The target was a WxL domain-containing protein from Chloroflexota: MEKKEGTSWLCRYRLSKYSEDIEAYRGNEDEFHHLFKPYEVMEREGNVLLNIGIDEIWDLVTGASSDYFNNANAQIGVGDSSTAANASQTDLQAATNKTYKGMESGYPTSTAQKVTFKSSFGSSEANYAWNEWVVKQSSSAICLNRKAESLGTKSAGTWTLEVDITLS

The starting binder was a nanobody of 118 residues: QGQLVESGGGLVQPGGSLRLSCADAGDISRISYMAWYRQAPGKERELVARINYSGTIDYADFVKGRFTISRDNAKSTLYLQMNSLKPEDTAMYYCARRDFGSPHGTYWGQGTRVTVSA

Folding the sequences together gives this model.
């Protein structure tokens, strides 16, 4: 039996769809999520870690970068491209229908080898088909990863996307 | 510490070519990577191409095959050769540099404008 060295990059994500608009709760999103029930919750797994994202991880670890995926700069982007994900891509593949939203208050979190990113898209935002998402930081516009998957078509309300990445 | 000065932008017809230059007065031994970004009015800034200290290049998907990034260390200049230009390439183009061990991250030039129209 072959001995293997390795680390697993495990991504799970949850999309919660609400009829209510989160805009009045910006900066206090936990209250929104406590007060309202989503009409649909989708849980999915998997993503493609991008080559440029891997490079940025090592630059951050070595101190060659300080463009953190922190509360001020991390974003979740969504778009309507169904183009299959591959590691050489650098961003969302949608030409026009794409939206990037910053973190909810208190995110990202990092504990027990897991990082969680969370963003909410309000009633007037990202009202098109959601066929892809990325985690990105706005300082130098570097995406960590990308997933291509149909999550439905948004037309109103709030869609909250929560992305968990575990290294083990 | 270094200053980045872009040049070579201008007005060009669709299908045309431009070569952008970025003069970099800083110490080249400290460069982790250099890159070109662009920002169209009302849009977020997006990566176009980057080249790291070892010569590894990453291109945004929308520009692969049409643009070529390169660096001339003897001239301390970063280039972006842009061919087969489209109206969608109209934007302000920025040179960017990140140094090893920098606590301040990436720093930027002032930009050079590229306009692609008939």
């Amino acid at each position: 039996m072959e001995k293997k060295e390795g680390t697993s990059w495990l991504c799970r994500y949850r999309l919660s769809k609400y009829s209510e608009d989160i805009e009045a709760y910006r900066g206090n999103e936990d209250e929104f999520h406590h007060l309202f029930k989503p009409y649909e919750v989708m849980e999915r797994e998997g993503n493609v870690l991008l080559n440029i994202g891997i490079d940025e991880i090592w630059d951050l670890v070595t101190g060659a970068s300080s463009d953190y995926f922190n509360n001020a700069n991390a974003q979740i982007g969504v778009g309507d491209s169904s183009t299959a994900a591959n590691a050489s891509q650098t961003d969302l593949q949608a030409a026009t229908n794409k939206t990037y939203k910053g973190m909810e208050s208190g995110y990202p979190t990092s504990t027990a080898q897991k990082v969680t990113f969370k963003s909410s898209f309000g009633s007037s935002e990202a009202n098109y088909a959601w066929n892809e998402w990325v985690v990105k930081q706005s300082s130098s516009a570097i995406c960590l990863n990308r997933k291509a998957e149909s999550l439905g078509t948004k037309s109103a309300g709030t869609w909250t996307l929560e992305v968990d990445i575990t290294l083990s | 510490q270094g200053q980045l000065v872009e040049s070579g932008g201008g007005l060009v017809q669709p299908g045309g070519s431009l070569r952008l230059s970025c003069a970099d007065a800083g110490d080249i031994s400290r460069i982790s990577y250099m890159a070109w970004y662009r920002q169209a009015p009302g849009k977020e800034r997006e990566l176009v191409a980057r080249i790291n200290y070892s010569g590894t290049i990453d291109y945004a998907d929308f520009v692969k095959g049409r643009f070529t990034i390169s660096r001339d260390n003897a001239k301390s200049t970063l280039y972006l050769q842009m061919n087969s230009l489209k109206p969608e390439d109209t934007a302000m183009y920025y040179c960017a540099r990140r140094d090893f061990g920098s606590p301040h991250g990436t720093y930027w030039g002032q930009g050079t404008r590229v306009t692609v129209s008939a």

Residues were numbered sequentially along each chain, without an antibody scheme. All structures and binding outcomes were predicted, and none was measured.

The site comprised a helical stretch of the target bearing I52, D55, E56 and D59, a loop from G63 to D67, and a patch around S140. In the starting binder, R98 of CDR3 formed salt bridges with target E56, D59 and D67, while R50 of CDR2 paired with target D55. From the framework, Y37 met target S140 and A141, E44 lay against target Y100, and D61 reached target Q89 and Q93. Each mutant was built on the working design, the best binder up to that point.

N52R was evaluated for its effect on binding, and the prediction was neutral. In CDR2, an asparagine with no stable contact became an arginine that lay against target D55 and formed a salt bridge with target D59. The complementary charge brought no clear benefit, and the swap was set aside.

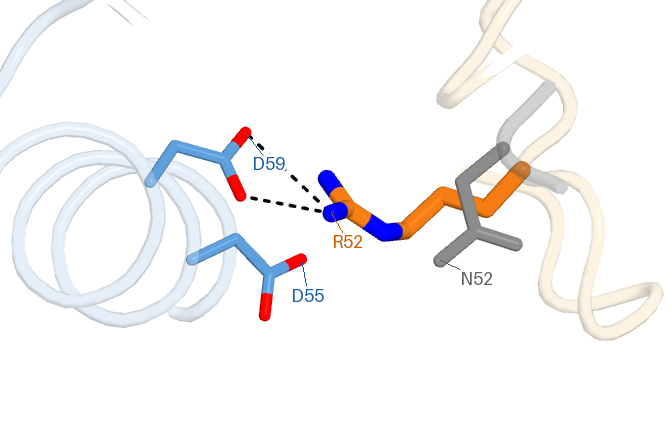
N52R is shown near target D55 and D59, with the old side chain in gray, the new one in orange and target residues in blue. Dashes in these pictures mark polar contacts in a single prediction; the text counts only contacts that most of the models share.

Y33K/R98E yielded a far looser binder in the model. Y33 of CDR1 had only grazed the target, whereas R98 had supplemented its salt bridges with hydrogen bonds to target S65 and S140. The mutant could not be placed reliably. Repulsion of the glutamate by the target's acids was a likely cause, although the two swaps were not separated.

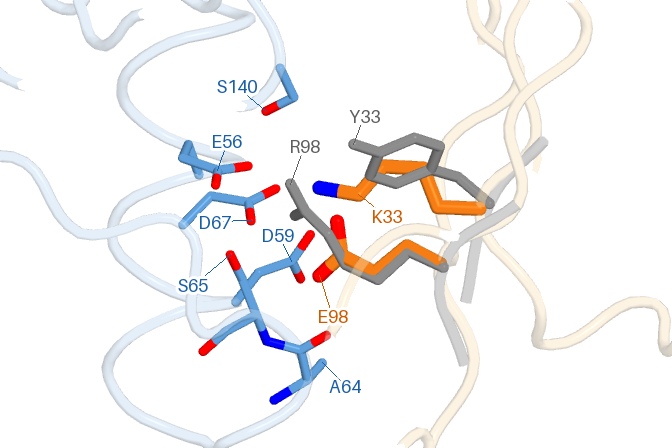
Y33K/R98E is laid onto the earlier design's pose, beside target E56, D59, D67 and S140.

With S54K/S102Y, the predicted hold on the target was essentially unchanged. Position 54 of CDR2 found no lasting partner as serine or lysine, and position 102 of CDR3 only brushed target G63 in either form. A backbone hydrogen bond from binder G105 to target S66 disappeared. Neither swap was kept.

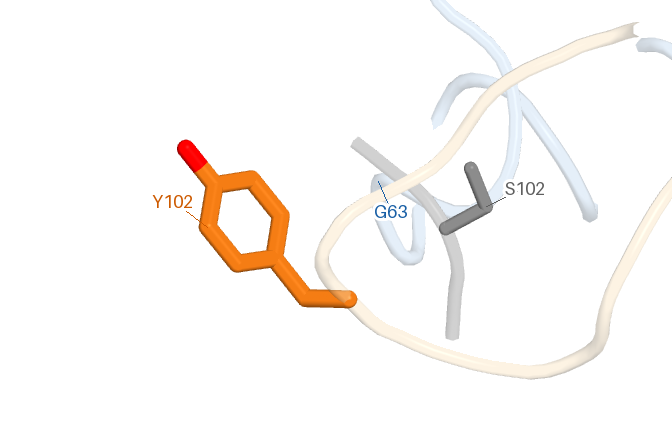
S102Y is shown near target G63, with the old binder laid onto the new pose.

As a result of N52R/F100Y, predicted affinity was gained. Binder R52 again bridged to target D59, while the ring at CDR3 position 100 skimmed target A64 before and after. Because N52R alone had been neutral, the gain presumably required F100Y, by itself or together with the arginine, but the contacts did not show why. This mutant became the working design.

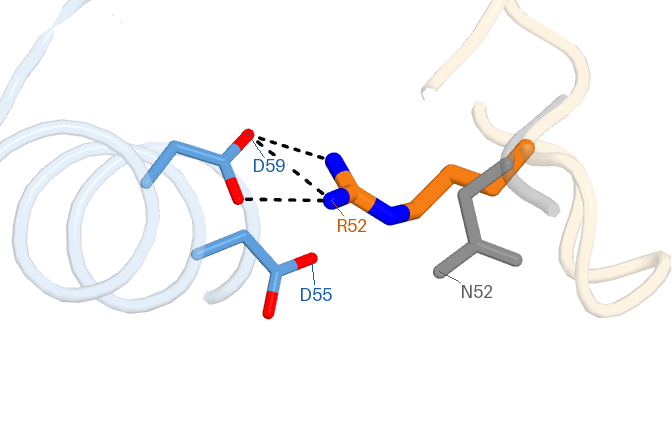
N52R is shown beside target D55 and D59.

R98Y was assessed next, and the computed call was strongly unfavorable. The CDR3 arginine had engaged target E56, D59 and D67, and with tyrosine no dependable complex emerged. A neutral ring probably could not replace a flexible, positively charged side chain among these carboxylates.

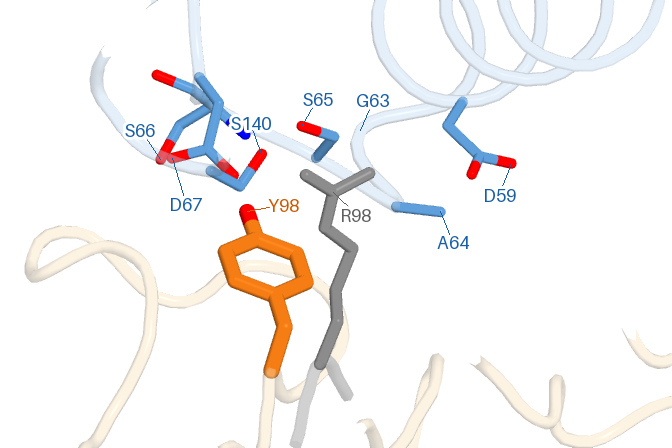
R98Y is shown with target D59, S140 and the loop from G63 to D67.

Y33F/Y53S produced a binder expected to be tighter. In CDR1, Y33 had lightly touched target D59, S140 and I142, and phenylalanine made no persistent contact. Position 53 of CDR2 made none in either form. Elsewhere, binder T106 settled against target S140, and binder R98 lost its packing with target A64. These shifts neither explained the gain nor assigned it to one swap. Both were carried forward.

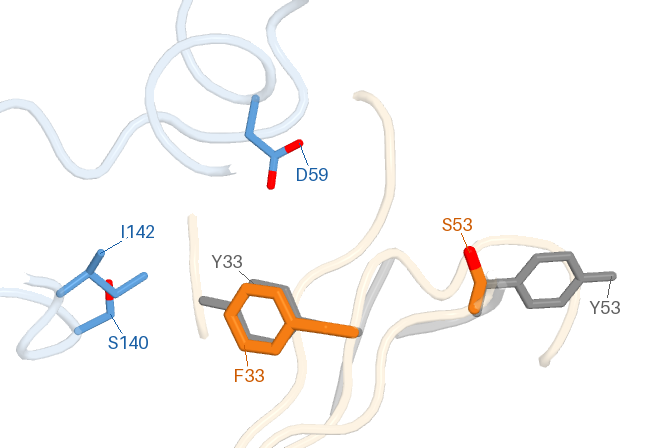
Y33F/Y53S is shown with target D59, S140 and I142.

With R50G/R98G, the modelled hold loosened greatly. Binder R50 had contacted target I52 and D55, and binder R98 had tied together the acidic cluster. Glycine removed both side chains, leaving no trustworthy pose. The loss of R98 could plausibly have sufficed, given the tyrosine mutant, but this pair did not isolate it.

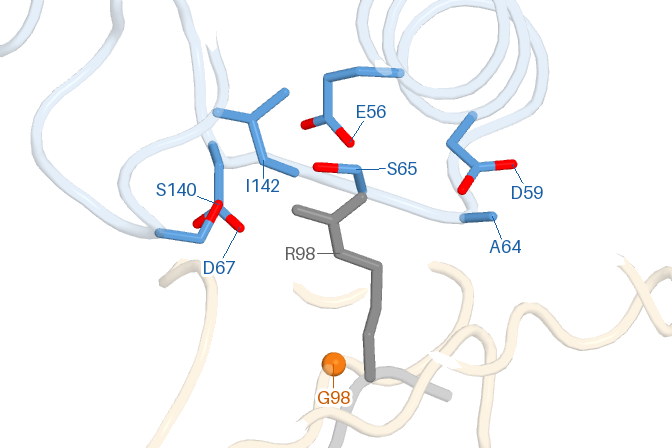
R98G is shown among target E56, D59, D67 and S140.

S32R/D58Y led to a loss of predicted affinity. In CDR1, arginine turned a glancing contact with target D59 into a salt bridge and also reached target A64. In CDR2, tyrosine replaced a like-charge approach to target D55 with a hydrogen bond and rested against target N51 and I52. Both changes looked chemically reasonable, so the contacts left the decline unexplained.

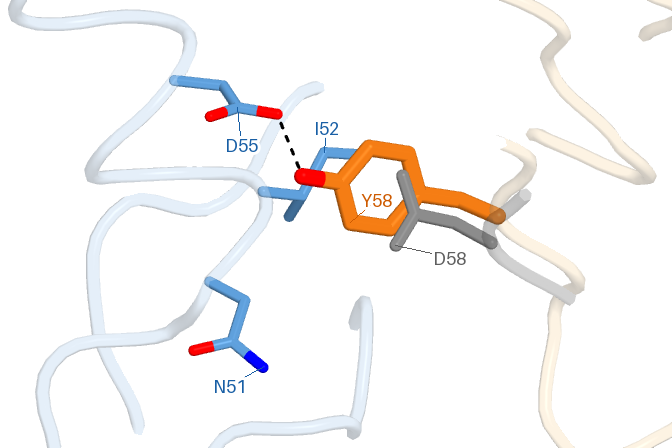
D58Y is shown beside target N51, I52 and D55.

R50Y/G105H was evaluated, and the predicted effect was neutral. Tyrosine in CDR2 retained the packing against target I52 but gave up the salt bridge to target D55. In CDR3, histidine traded a backbone hydrogen bond to target S66 for a faint touch on target D67. New contacts from binder S32 and F33 to target A64 and I142, respectively, may have offset these losses. The working design stayed as it was.

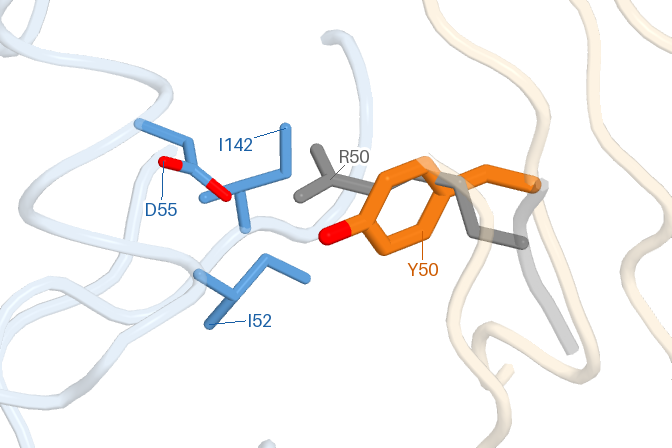
R50Y is shown with target I52, D55 and I142.

S32Y, applied to the working design, yielded a much looser predicted binder. The CDR1 serine had scarcely met target D59, whereas tyrosine packed against it and formed a hydrogen bond, and binder T106 left target S140. The contacts did not account for so large a decline. Together with S32R/D58Y, the result suggested that bulk was poorly tolerated here.

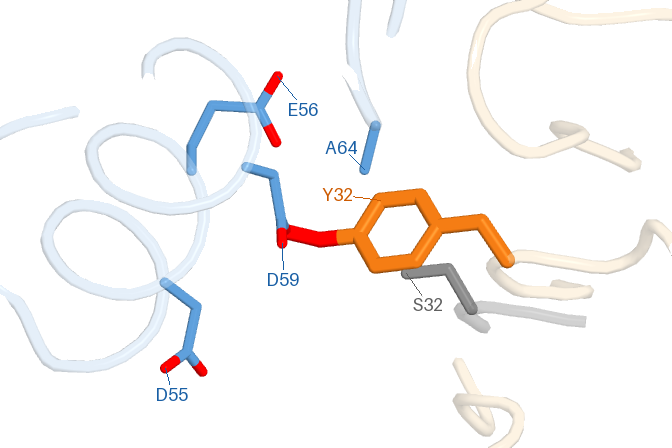
S32Y is shown near target D55, E56, D59 and A64.

With R98N, the computed grip on the target weakened sharply. In place of arginine's salt bridges, asparagine offered only a hydrogen bond to target D67, probably because it was short and uncharged. New CDR3 backbone bonds to target G63 and S66, and a bridge from binder R50 to target E56, did not compensate.

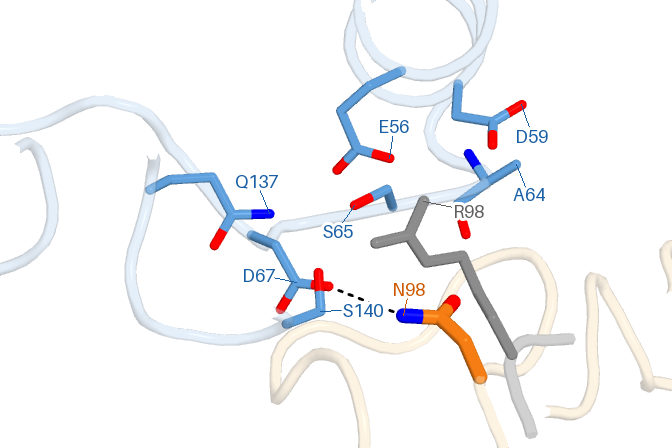
R98N is shown among target E56, D59, S65 and D67.

After S102K, predicted affinity was neither gained nor lost. Like serine, the lysine merely skirted the target loop around G63. It formed no salt bridge, suggesting that this CDR3 position was poorly placed to use a positive charge. The swap was not retained.

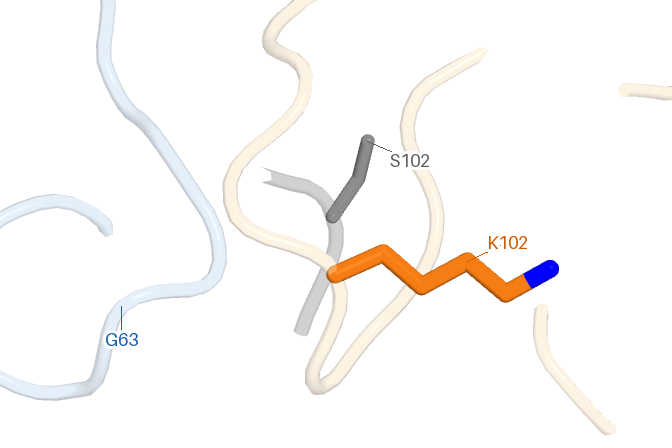
S102K is shown beside target G63.

Y59G/R98K was examined, and the prediction was strongly unfavorable. Binder position 59, in CDR2, remained in marginal contact with target T90. Lysine preserved the bridges to target E56 and D67 but lost the bridge to target D59 and the hydrogen bond to target S140. Its single amino group apparently could not span as many partners as arginine's broad guanidinium, although the glycine may also have contributed by making the backbone more flexible.

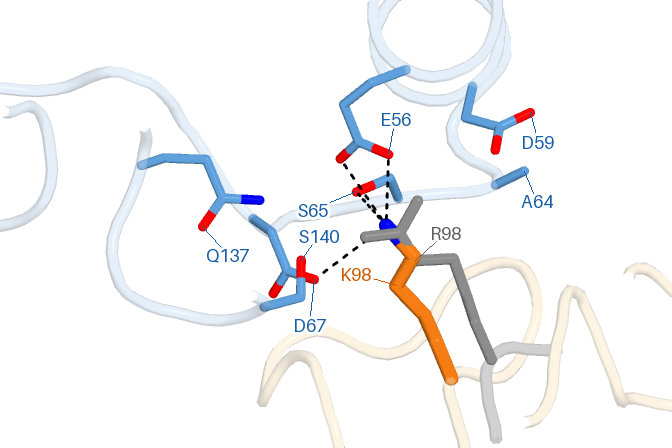
R98K is shown with target E56, D59, D67 and S140.

R98L/D99M gave a binder modelled as far looser. Within CDR3, D99 had hardly touched target A64, while R98 had made an extensive polar network. No credible pose was obtained. Leucine could offer the target's acids neither charge nor hydrogen bonds, a likely explanation, though the methionine's share remained unknown.

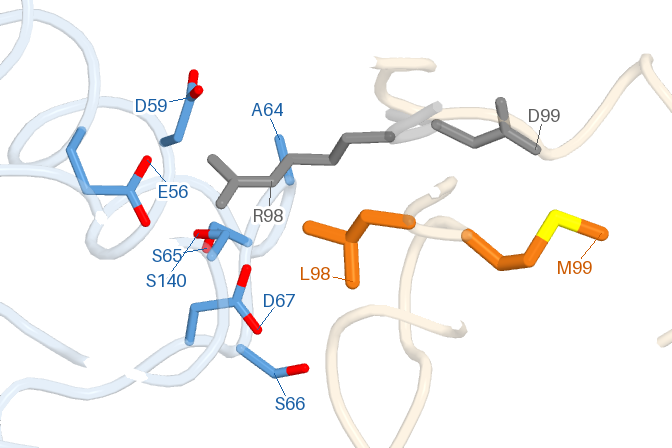
R98L/D99M is shown near target E56, D59, A64 and D67.

With R50A, the predicted hold tightened. Alanine gave up this CDR2 position's packing against target I52 and its salt bridge with target D55, and made no stable contact itself. Meanwhile, binder S32 gained packing and a hydrogen bond to the backbone of target A64, and binder F33 came to rest on target I142. Removing the long side chain may have let CDR1 seat more closely. The same contacts had appeared in the neutral R50Y/G105H mutant, however, so they did not guarantee a gain. The swap was kept.

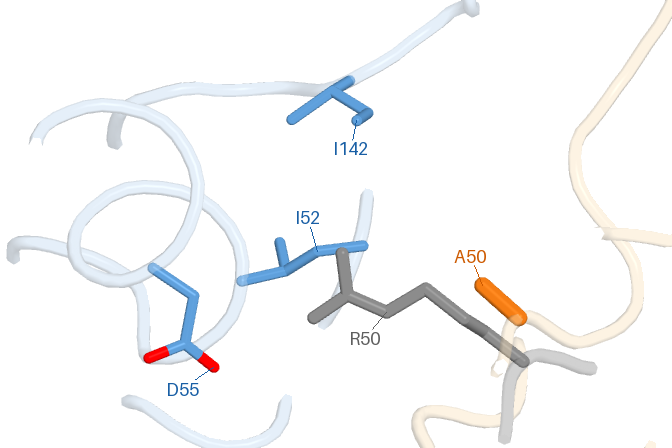
R50A is shown with target I52, D55 and I142.

The best design overall carried Y33F/R50A/N52R/Y53S/F100Y, had a confidently modelled interface, and was predicted to bind far better than the start: QGQLVESGGGLVQPGGSLRLSCADAGDISRISFMAWYRQAPGKERELVAAIRSSGTIDYADFVKGRFTISRDNAKSTLYLQMNSLKPEDTAMYYCARRDYGSPHGTYWGQGTRVTVSA

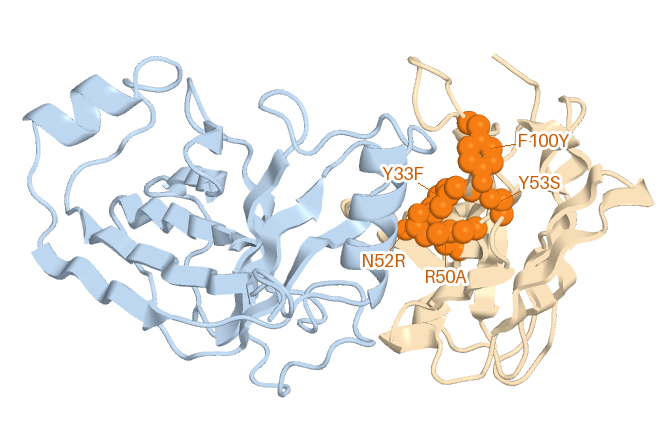
The whole final complex is shown with the target in pale blue, the binder in pale orange and the side chains that differ from the start as orange spheres.

Above all, the predictions favored arginine at binder position 98, where it joined target E56, D59 and D67 and hydrogen-bonded to target S65 and S140. Every mutant that replaced it fared far worse, including the one bearing lysine. In the best design, CDR3 residues G101, S102, G105 and T106 also bonded through their backbones to the target loop from G63 to D67. Framework Y37, E44, E46 and D61 extended the interface to target S140, Y100, K98 and Q93, respectively.

Around this core, the predictions favored small side chains at binder positions 32 and 50, serine and alanine. Binder R52 facing the acidic helix and binder Y100 beside target A64 were supported as a pair, as were binder F33, near target I142, and binder S53. The results argued against disturbing binder R98, enlarging binder S32, or adding positive charge simply because the site was acidic: a new salt bridge could leave predicted binding unchanged, and a swap that removed one could improve it.